# A nanobody at the strand edge of a KTSC domain

The surface this nanobody covers is a small patch of strand and adjoining loop, where hydrophobic side chains and exposed backbone lie beside charged residues. It belongs to a KTSC domain-containing protein from Acidobacteriota.

The target sequence: MPSTVIAAMHYDAASHVLTIVYRGKRGVYHYFEVPPEEYAAFRAATSKGTYLNEIFKPKGYLFERQKASASG

The starting nanobody: QVQLQESGGGLVQAGDSLRLSCAASGRTSSLVVMGWFRQAPGKEREFVAASGRGTRYTDSVKGRFTISRNNAKNTVYLQMNSLKPEDTAVYYCVATTQLYTGGVNEPEAYDYWGQGTQVTVSS

Here is the predicted structure of the unmutated complex.
Amino acid sequence: MPSTVIAAMHYDAASHVLTIVYRGKRGVYHYFEVPPEEYAAFRAATSKGTYLNEIFKPKGYLFERQKASASG
Amino acid sequence: QVQLQESGGGLVQAGDSLRLSCAASGRTSSLVVMGWFRQAPGKEREFVAASGRGTRYTDSVKGRFTISRNNAKNTVYLQMNSLKPEDTAVYYCVATTQLYTGGVNEPEAYDYWGQGTQVTVSS
């Protein structure tokens, strides 16, 4: 199910890094030390935007971001 | 309101170790992330390390620096081993209650900043 906020998600199971590519100017976010079960729940969520804002973000994973360079 | 007080800076030789401390006071119960930035003369502030749900380090200090916390004392530490002249900078303690607006490596993510402690590494 496509999200109006999230363009792509990629999870690296070896490093436990969840990468979220946001639509628009927010860019690419790398969330660190994300357990595989968190990714599974996020991927399976009916609304990925709601999961992101109400469940995932409040958990406080450390992240680094890379802004989108020119496209939205 | 939160105040941050750094200590442990000084002048050392290349290869030496130093341990920085930062004590948080005030409304500290909501602090989620504490960490360190540094600023060398003529350069922008650079992320060094952060401690929250986990830990993160800038690449140039990995394997040499270790961040740790004592939550009972609301204190964060930076153990700096194998110091190099390139590590010379003012080191700032930083803290925030949330990471919704910026990543750990961005100054804008942090609500609270200490006054800084000078670390000088001579060759």
């Amino acid at each position: 199910m496509p999200s109006t906020v999230i363009a792509a998600m990629h999870y690296d199971a070896a490093s436990h890094v969840l990468t979220i590519v946001y639509r628009g100017k927010r860019g690419v976010y790398h969330y660190f030390e994300v357990p595989p079960e968190e990714y599974a729940a996020f991927r399976a969520a009916t609304s990925k935007g709601t999961y992101l804002n109400e469940i995932f973000k409040p958990k406080g994973y450390l992240f680094e971001r890379q802004k989108a360079s020119a496209s939205g | 309101q939160v105040q941050l007080q750094e200590s442990g800076g000084g002048l050392v030789q290349a290869g030496d170790s130093l341990r920085l401390s930062c004590a948080a006071s005030g409304r500290t119960s909501s602090l989620v992330v504490m960490g360190w930035f540094r600023q060398a003369p003529g350069k922008e502030r650079e992320f060094v390390a952060a401690s929250g749900r986990g830990t993160r380090y800038t690449d140039s200090v990995k394997g040499r620096f270790t961040i740790s916390r004592n939550n009972a004392k609301n204190t964060v530490y930076l153990q700096m081993n194998s110091l190099k002249p390139e590590d010379t900078a003012v080191y700032y303690c930083v803290a925030t209650t949330q990471l919704y607006t910026g990543g750990v490596n961005e100054p804008e993510a942090y609500d609270y900043w200490g006054q800084g402690t000078q670390v000088t590494v001579s060759s």

Numbering runs sequentially along each chain, with no antibody scheme. Every structure and binding verdict here comes from prediction, and none from experiment.

At the start, the binder's CDR2 loop reaches target Phe32, Glu33, Lys59 through Leu62, and Glu64, while its CDR3 lies along target Leu62 through Arg65. Each candidate edits the parent sequence, the best design so far, and is compared with it.

## CDR2 and CDR3 along the strand

We begin with R53E+G103K+V104D. Binder Arg53 lies against target Lys59, Gly60 and Tyr61, hydrogen bonding to the Lys59 backbone. Gly103 grazes the strand, and Val104 rests on target Leu62 and pairs backbones with Phe63. The candidate ranks far worse, with no reliable docking. A charge placed against Leu62 may be costly, though the edits cannot be separated.

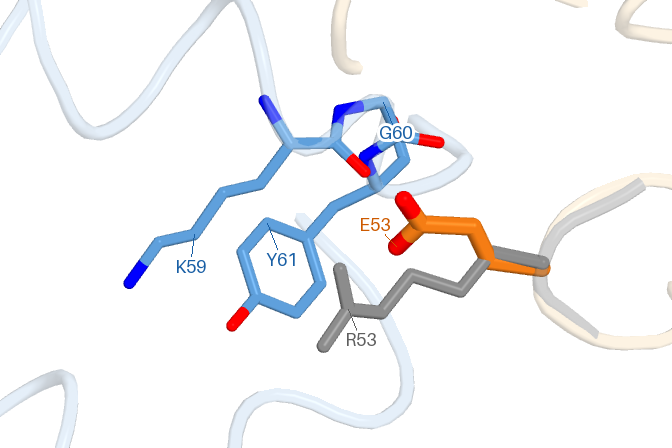
R53E on the parent's pose near target Lys59, Gly60 and Tyr61, with old side chains gray, new ones orange and target residues blue. Each close-up shows one of several predicted models, with close polar atoms joined by dashes; the description keeps to bonds found in a majority of the models.

R53Y+T55L+Y100V changes Arg53 again, along with Thr55, whose backbone hydrogen bonds to target Glu33, and Tyr100, which has no lasting contact. It is predicted to be strongly deleterious. No dependable pose emerges, so contacts cannot tell us why.

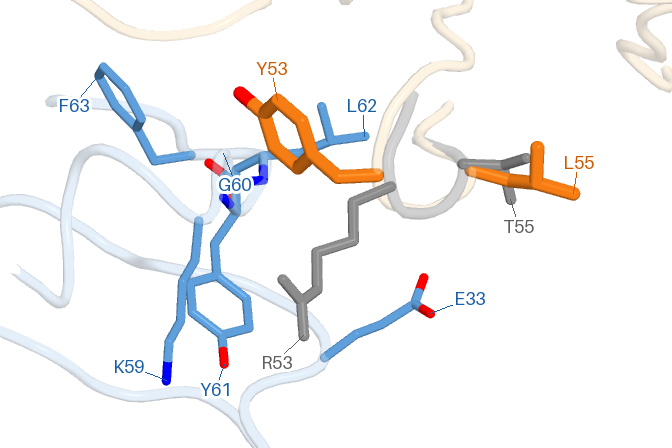
R53Y and T55L on the parent's pose, near target Glu33 and Lys59 through Phe63.

In G103M+N105K+E108Y, the glycine changes together with Asn105, which sits against target Glu64, and Glu108, which forms a salt bridge with target Arg65. This ranks much worse and finds no clear placement. Tyrosine cannot supply that charge pair, and methionine may crowd the strand.

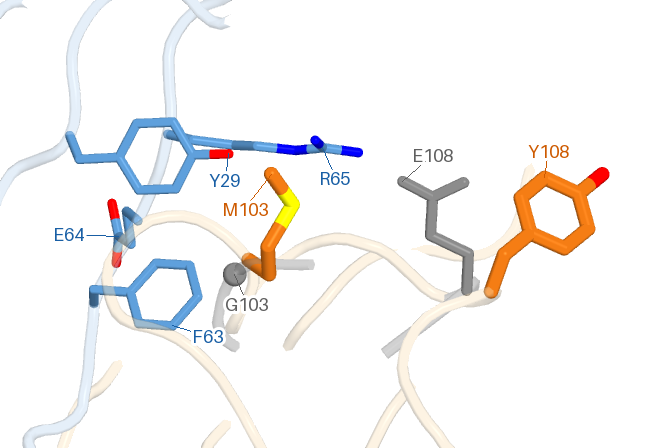
E108Y and G103M on the parent's pose, beside target Tyr29, Phe63, Glu64 and Arg65.

G52M+G102S+V104M alters Gly52, which brushes target Leu62, Gly102, which brushes Phe63 and Arg65, and the strand-pairing Val104. The ranking drops sharply and the pose becomes uncertain. Perhaps two long methionines are too much around Leu62.

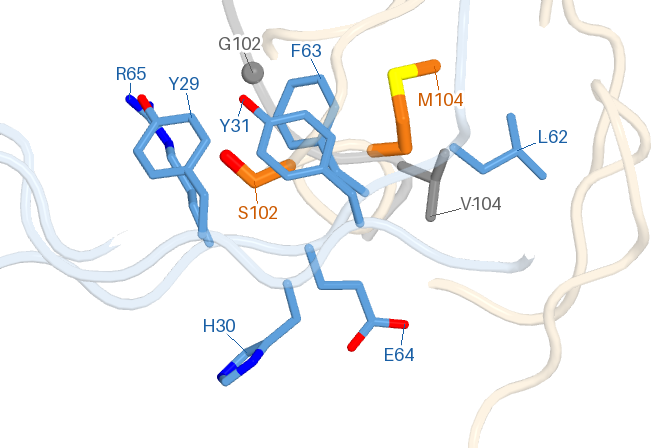
V104M and G102S on the parent's pose, beside target Tyr29 and Leu62 through Arg65.

Next comes G54R+G103F+E106Y. Gly54 skims target Glu33 and Leu62, Gly103 skims the strand, and Glu106 makes another salt bridge to target Arg65. The prediction is strongly deleterious, with no trustworthy complex. Added bulk and lost charge are both plausible causes.

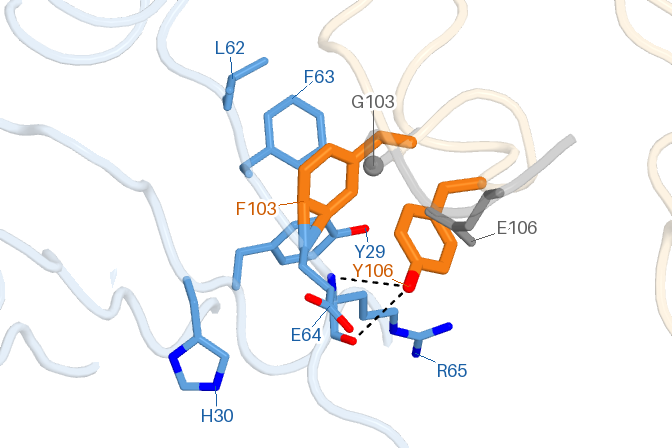
G103F and E106Y near target Tyr29 and Leu62 through Arg65.

## Around target Phe32, Glu33 and Leu62

G54L+G102M+N105Y enlarges two lightly touching glycines and the asparagine against target Glu64. It ranks far below the parent sequence, without a settled pose. Glycine permits tight turns and close approach, which these large side chains may prevent.

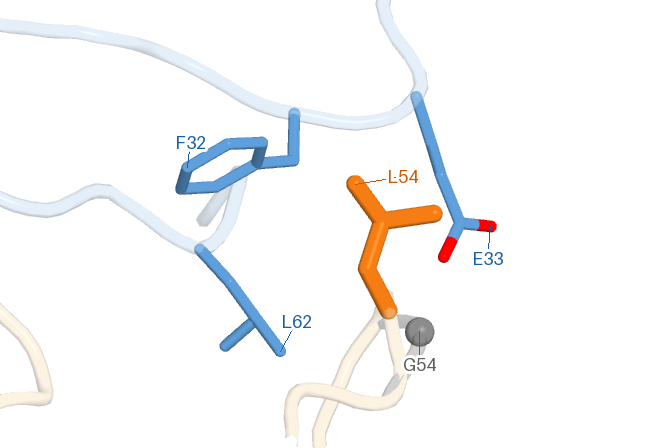
G54L on the parent's pose, by target Phe32, Glu33 and Leu62.

R56P is a single edit. Binder Arg56 lies across target Phe32 and Leu62 and forms a salt bridge with Glu64. The edit is predicted to be strongly deleterious, leaving no credible docking. Arginine offers a long hydrocarbon stem with a charged tip, which seems to suit this mixed patch. Proline removes that reach and also constrains the backbone.

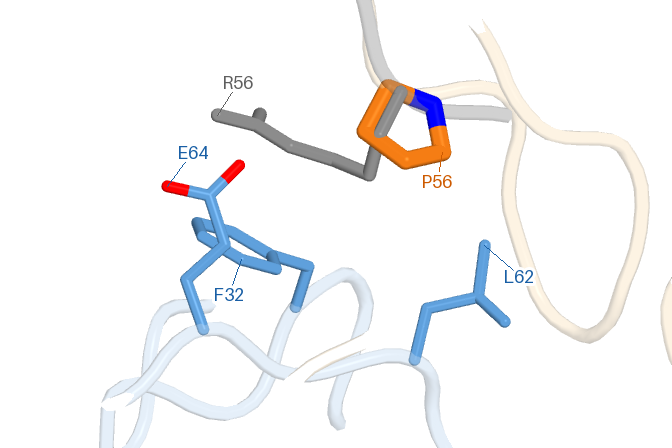
R56P on the parent's pose, facing target Phe32, Leu62 and Glu64.

G54L+T101I+G103I puts branched hydrophobic side chains at the marginally contacting Gly54 and Gly103, and at Thr101, which just reaches target Arg65. It ranks much worse, and no convincing pose forms. Crowding at the glycines is again a possibility.

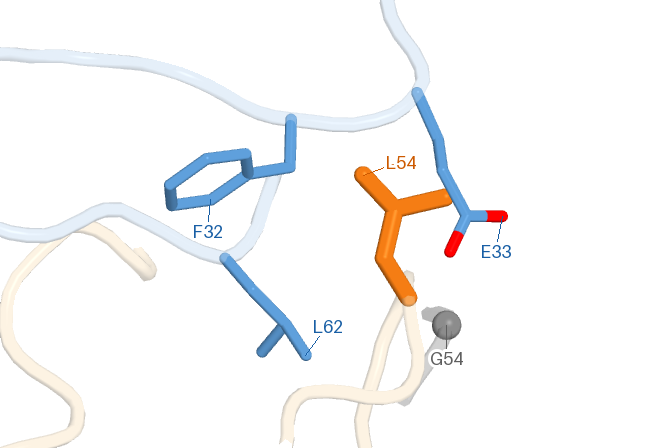
G54L laid onto the parent's pose, with target Phe32, Glu33 and Leu62.

G54S+L99F+G102A changes two glycines at the fringe of contact, plus Leu99, which rests on target Leu62 and Phe63. This candidate ranks better and becomes the parent sequence. Ser54 now lies against target Glu33, Phe99 keeps the leucine's partners, and Ala102 stays peripheral. The Thr101 backbone gains a hydrogen bond to target Tyr29, while the Thr55 bond and the Glu108 salt bridge disappear. An aromatic ring may cover the hydrophobic patch more fully, but no edit can take sole credit.

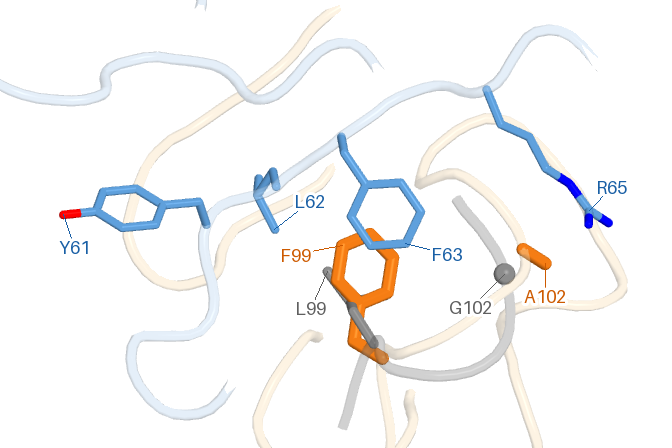
L99F and G102A beside target Tyr61, Leu62, Phe63 and Arg65.

## CDR3 near target Tyr29 and Phe63

S54G+Y100H+G103D removes the serine touching target Glu33, replaces Tyr100, now grazing target Arg26, Tyr29 and Phe63, and adds charge at Gly103 beside the strand. It ranks far worse, with its placement unresolved. An aspartate so near target Glu64 could be repelled, or there may simply be no room for a side chain.

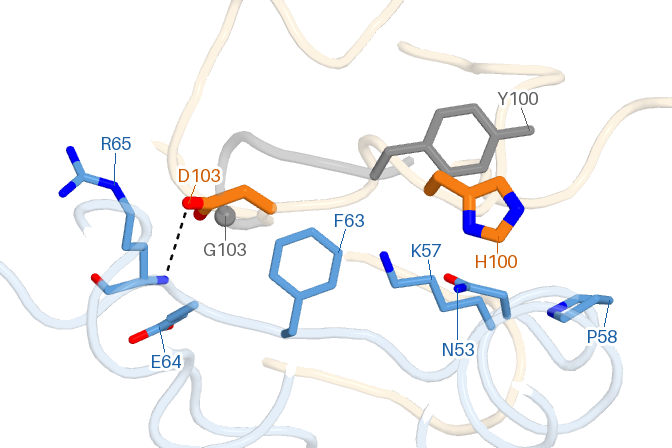
Y100H and G103D with target Phe63, Glu64 and Arg65.

L31F+S54G+T101Y makes the same reversion beside target Glu33. It also changes Leu31 in CDR1, which has no stable contact, and Thr101, backbone-bonded to target Tyr29. The set is predicted to be beneficial, and all three edits carry forward. Tyr101 keeps the backbone bond, Gly54 touches only lightly, and Phe31 still makes no steady contact. Thr55 regains its bond to target Glu33, and Arg53 gains packing against Lys59. CDR2 may be better seated, and the reversion alone seems unlikely to explain the previous candidate's drop.

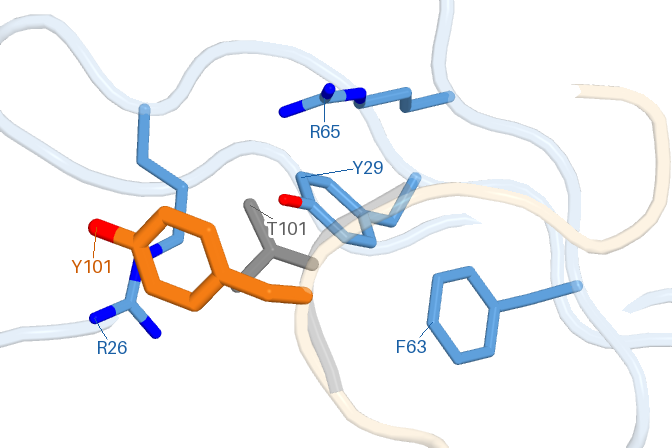
T101Y among target Arg26, Tyr29, Phe63 and Arg65.

R53P+F99Y+G103N edits the arginine along target Lys59 to Tyr61, the phenylalanine on target Leu62 and Phe63, and the glycine by the strand. The result ranks much worse and has no reliable pose. Proline could distort CDR2. Notice also that every Gly103 replacement has accompanied a steep fall, though always alongside other edits.

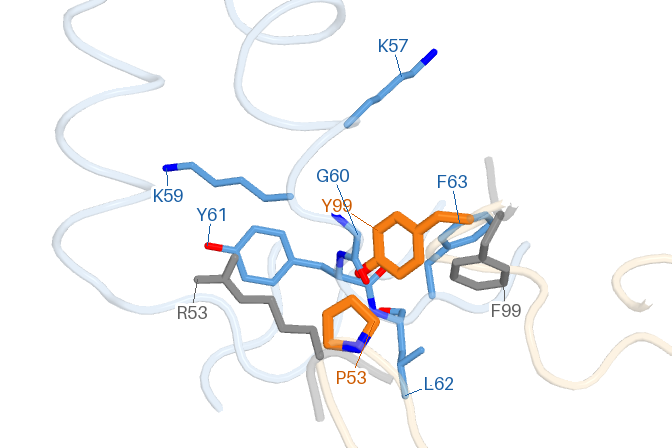
F99Y and R53P on the parent's pose, near target Lys59 through Phe63.

## The Leu62 patch and its flanks

G52W+R56W+F99M surrounds target Leu62, which Gly52 brushes and both Arg56 and Phe99 press against. It is predicted to be strongly deleterious. The binder shifts: Trp52 meets target Phe32 and Leu62 and hydrogen bonds to Glu33, while Trp56 touches Phe32 and trades the Glu64 salt bridge for a hydrogen bond. Met99 loses target Phe63, and Arg53 lets go of Lys59 and Tyr61. The tryptophans probably displace the loop, and new contacts from Val104 and Asn105 do not compensate.

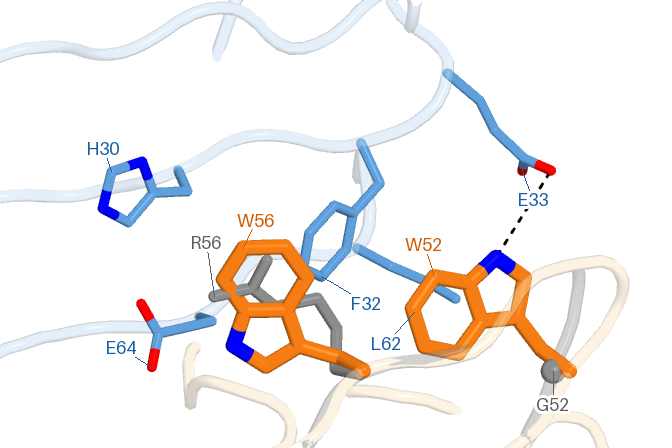
R56W and G52W near target Phe32, Glu33, Leu62 and Glu64, with the old binder laid onto the new pose.

R53A trims the side chain that lies along target Lys59, Gly60 and Tyr61 and bonds to the Lys59 backbone. The edit is predicted to be neutral, and the parent sequence keeps its arginine. Alanine only skims those residues, so the lost contacts apparently contribute little. Earlier drops involving this position may reflect the particular replacements or their companion edits.

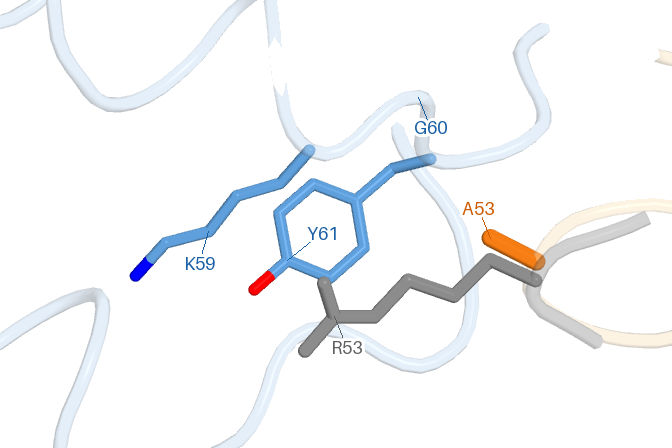
R53A beside target Lys59, Gly60 and Tyr61.

T55I+R56T+Y100K changes Thr55, backbone-bonded to target Glu33, Arg56, which spans Phe32, Leu62 and Glu64, and Tyr100, now just brushing Phe63. It ranks far worse. In a shifted pose, Ile55 keeps the backbone bond, but Thr56 reaches only target Phe32 and Lys100 makes no steady contact. Phe99 loses target Leu62, and Tyr101 loses its bond to Tyr29. Removing Arg56 is the likeliest cause, given the other results there.

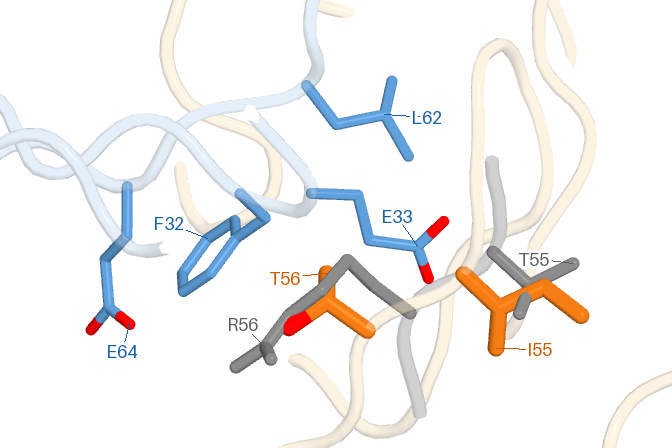
R56T and T55I facing target Phe32, Glu33, Leu62 and Glu64.

Y100D changes only that tyrosine at the margin of target Phe63. The candidate ranks better and becomes the parent sequence. Asp100 makes a backbone hydrogen bond to target Arg26. The ring was doing little, and a small acidic residue may settle more easily near an arginine, although no salt bridge appears.

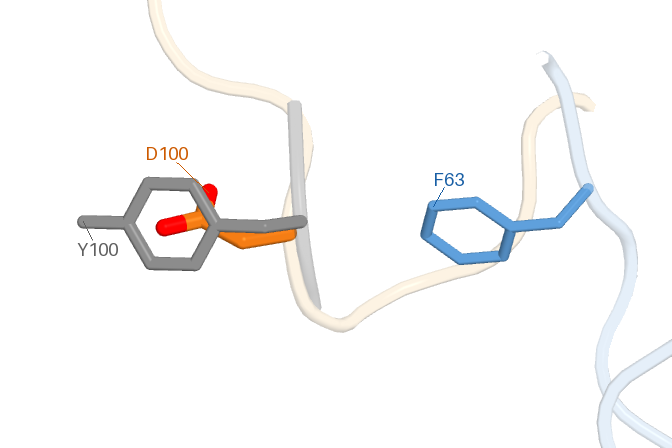
Y100D with target Phe63.

R53M+F99A+V104H replaces Arg53, now hydrogen bonded to target Tyr61 and the Lys59 backbone, Phe99 on Leu62 and Phe63, and Val104, backbone-paired with Phe63. The ranking falls steeply. Met53 lies against target Lys59 and Tyr61 and pairs backbones with Gly60. His104 keeps its pairing and adds contacts with target Leu62 and Phe63, and binder Ala50 also meets Leu62. But Ala99 no longer reaches Leu62, and the Glu108 salt bridge, present again in the parent sequence, is lost. Shrinking position 99 may be the main cost, though it is not isolated.

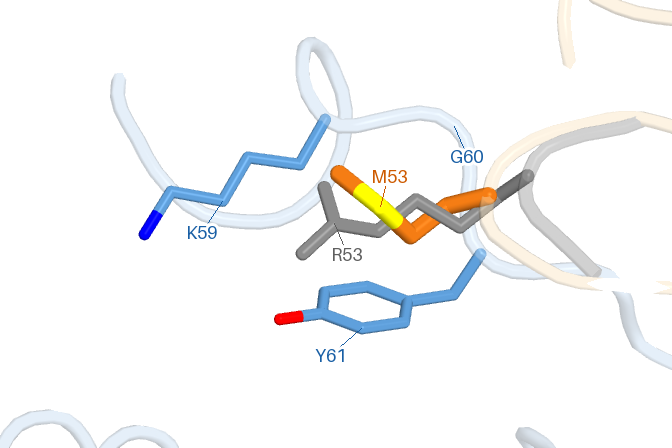
R53M beside target Lys59, Gly60 and Tyr61.

## What this surface asks of a binder

The best design overall carries L31F+L99F+Y100D+T101Y+G102A: QVQLQESGGGLVQAGDSLRLSCAASGRTSSFVVMGWFRQAPGKEREFVAASGRGTRYTDSVKGRFTISRNNAKNTVYLQMNSLKPEDTAVYYCVATTQFDYAGVNEPEAYDYWGQGTQVTVSS

It ranks far better than the start, and its predicted interface has moderate confidence.

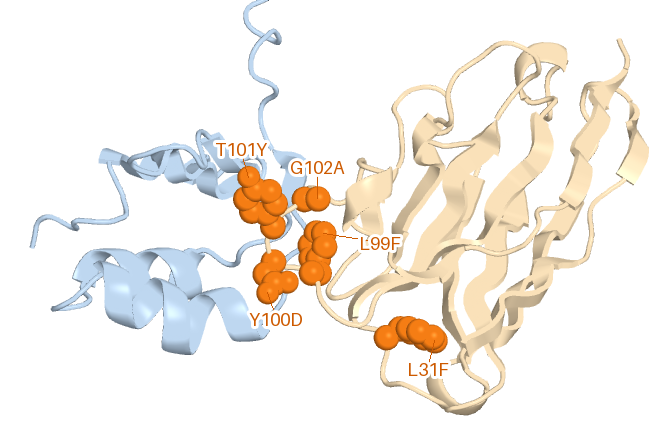
The whole final complex, target pale blue and binder pale orange, with side chains that differ from the start as orange spheres.

The predictions favor hydrophobic cover on target Leu62 and Phe63, supplied by binder Phe99, with Val33 also on Leu62. They favor a long, positive side chain at binder position 56, lying over target Phe32 and Leu62 and pairing with Glu64. On target Arg65, the best design keeps the acidic Glu106 and Glu108 and adds the ring of Tyr101, with Asn105 against neighboring Glu64.

Backbone hydrogen bonds hold the rest in register: binder Val104 to target Phe63, Thr55 to Glu33, Tyr101 to Tyr29, and Asp100 to Arg26. At binder position 100, aspartate is preferred to tyrosine, while position 53 tolerates alanine despite the arginine's contacts.

The predictions argue against replacing Arg56. More tentatively, since these edits come only in combinations, they argue against any side chain at Gly103, bulk at binder positions 52 and 54, shrinking Phe99, and replacing Val104 or the glutamates that face target Arg65.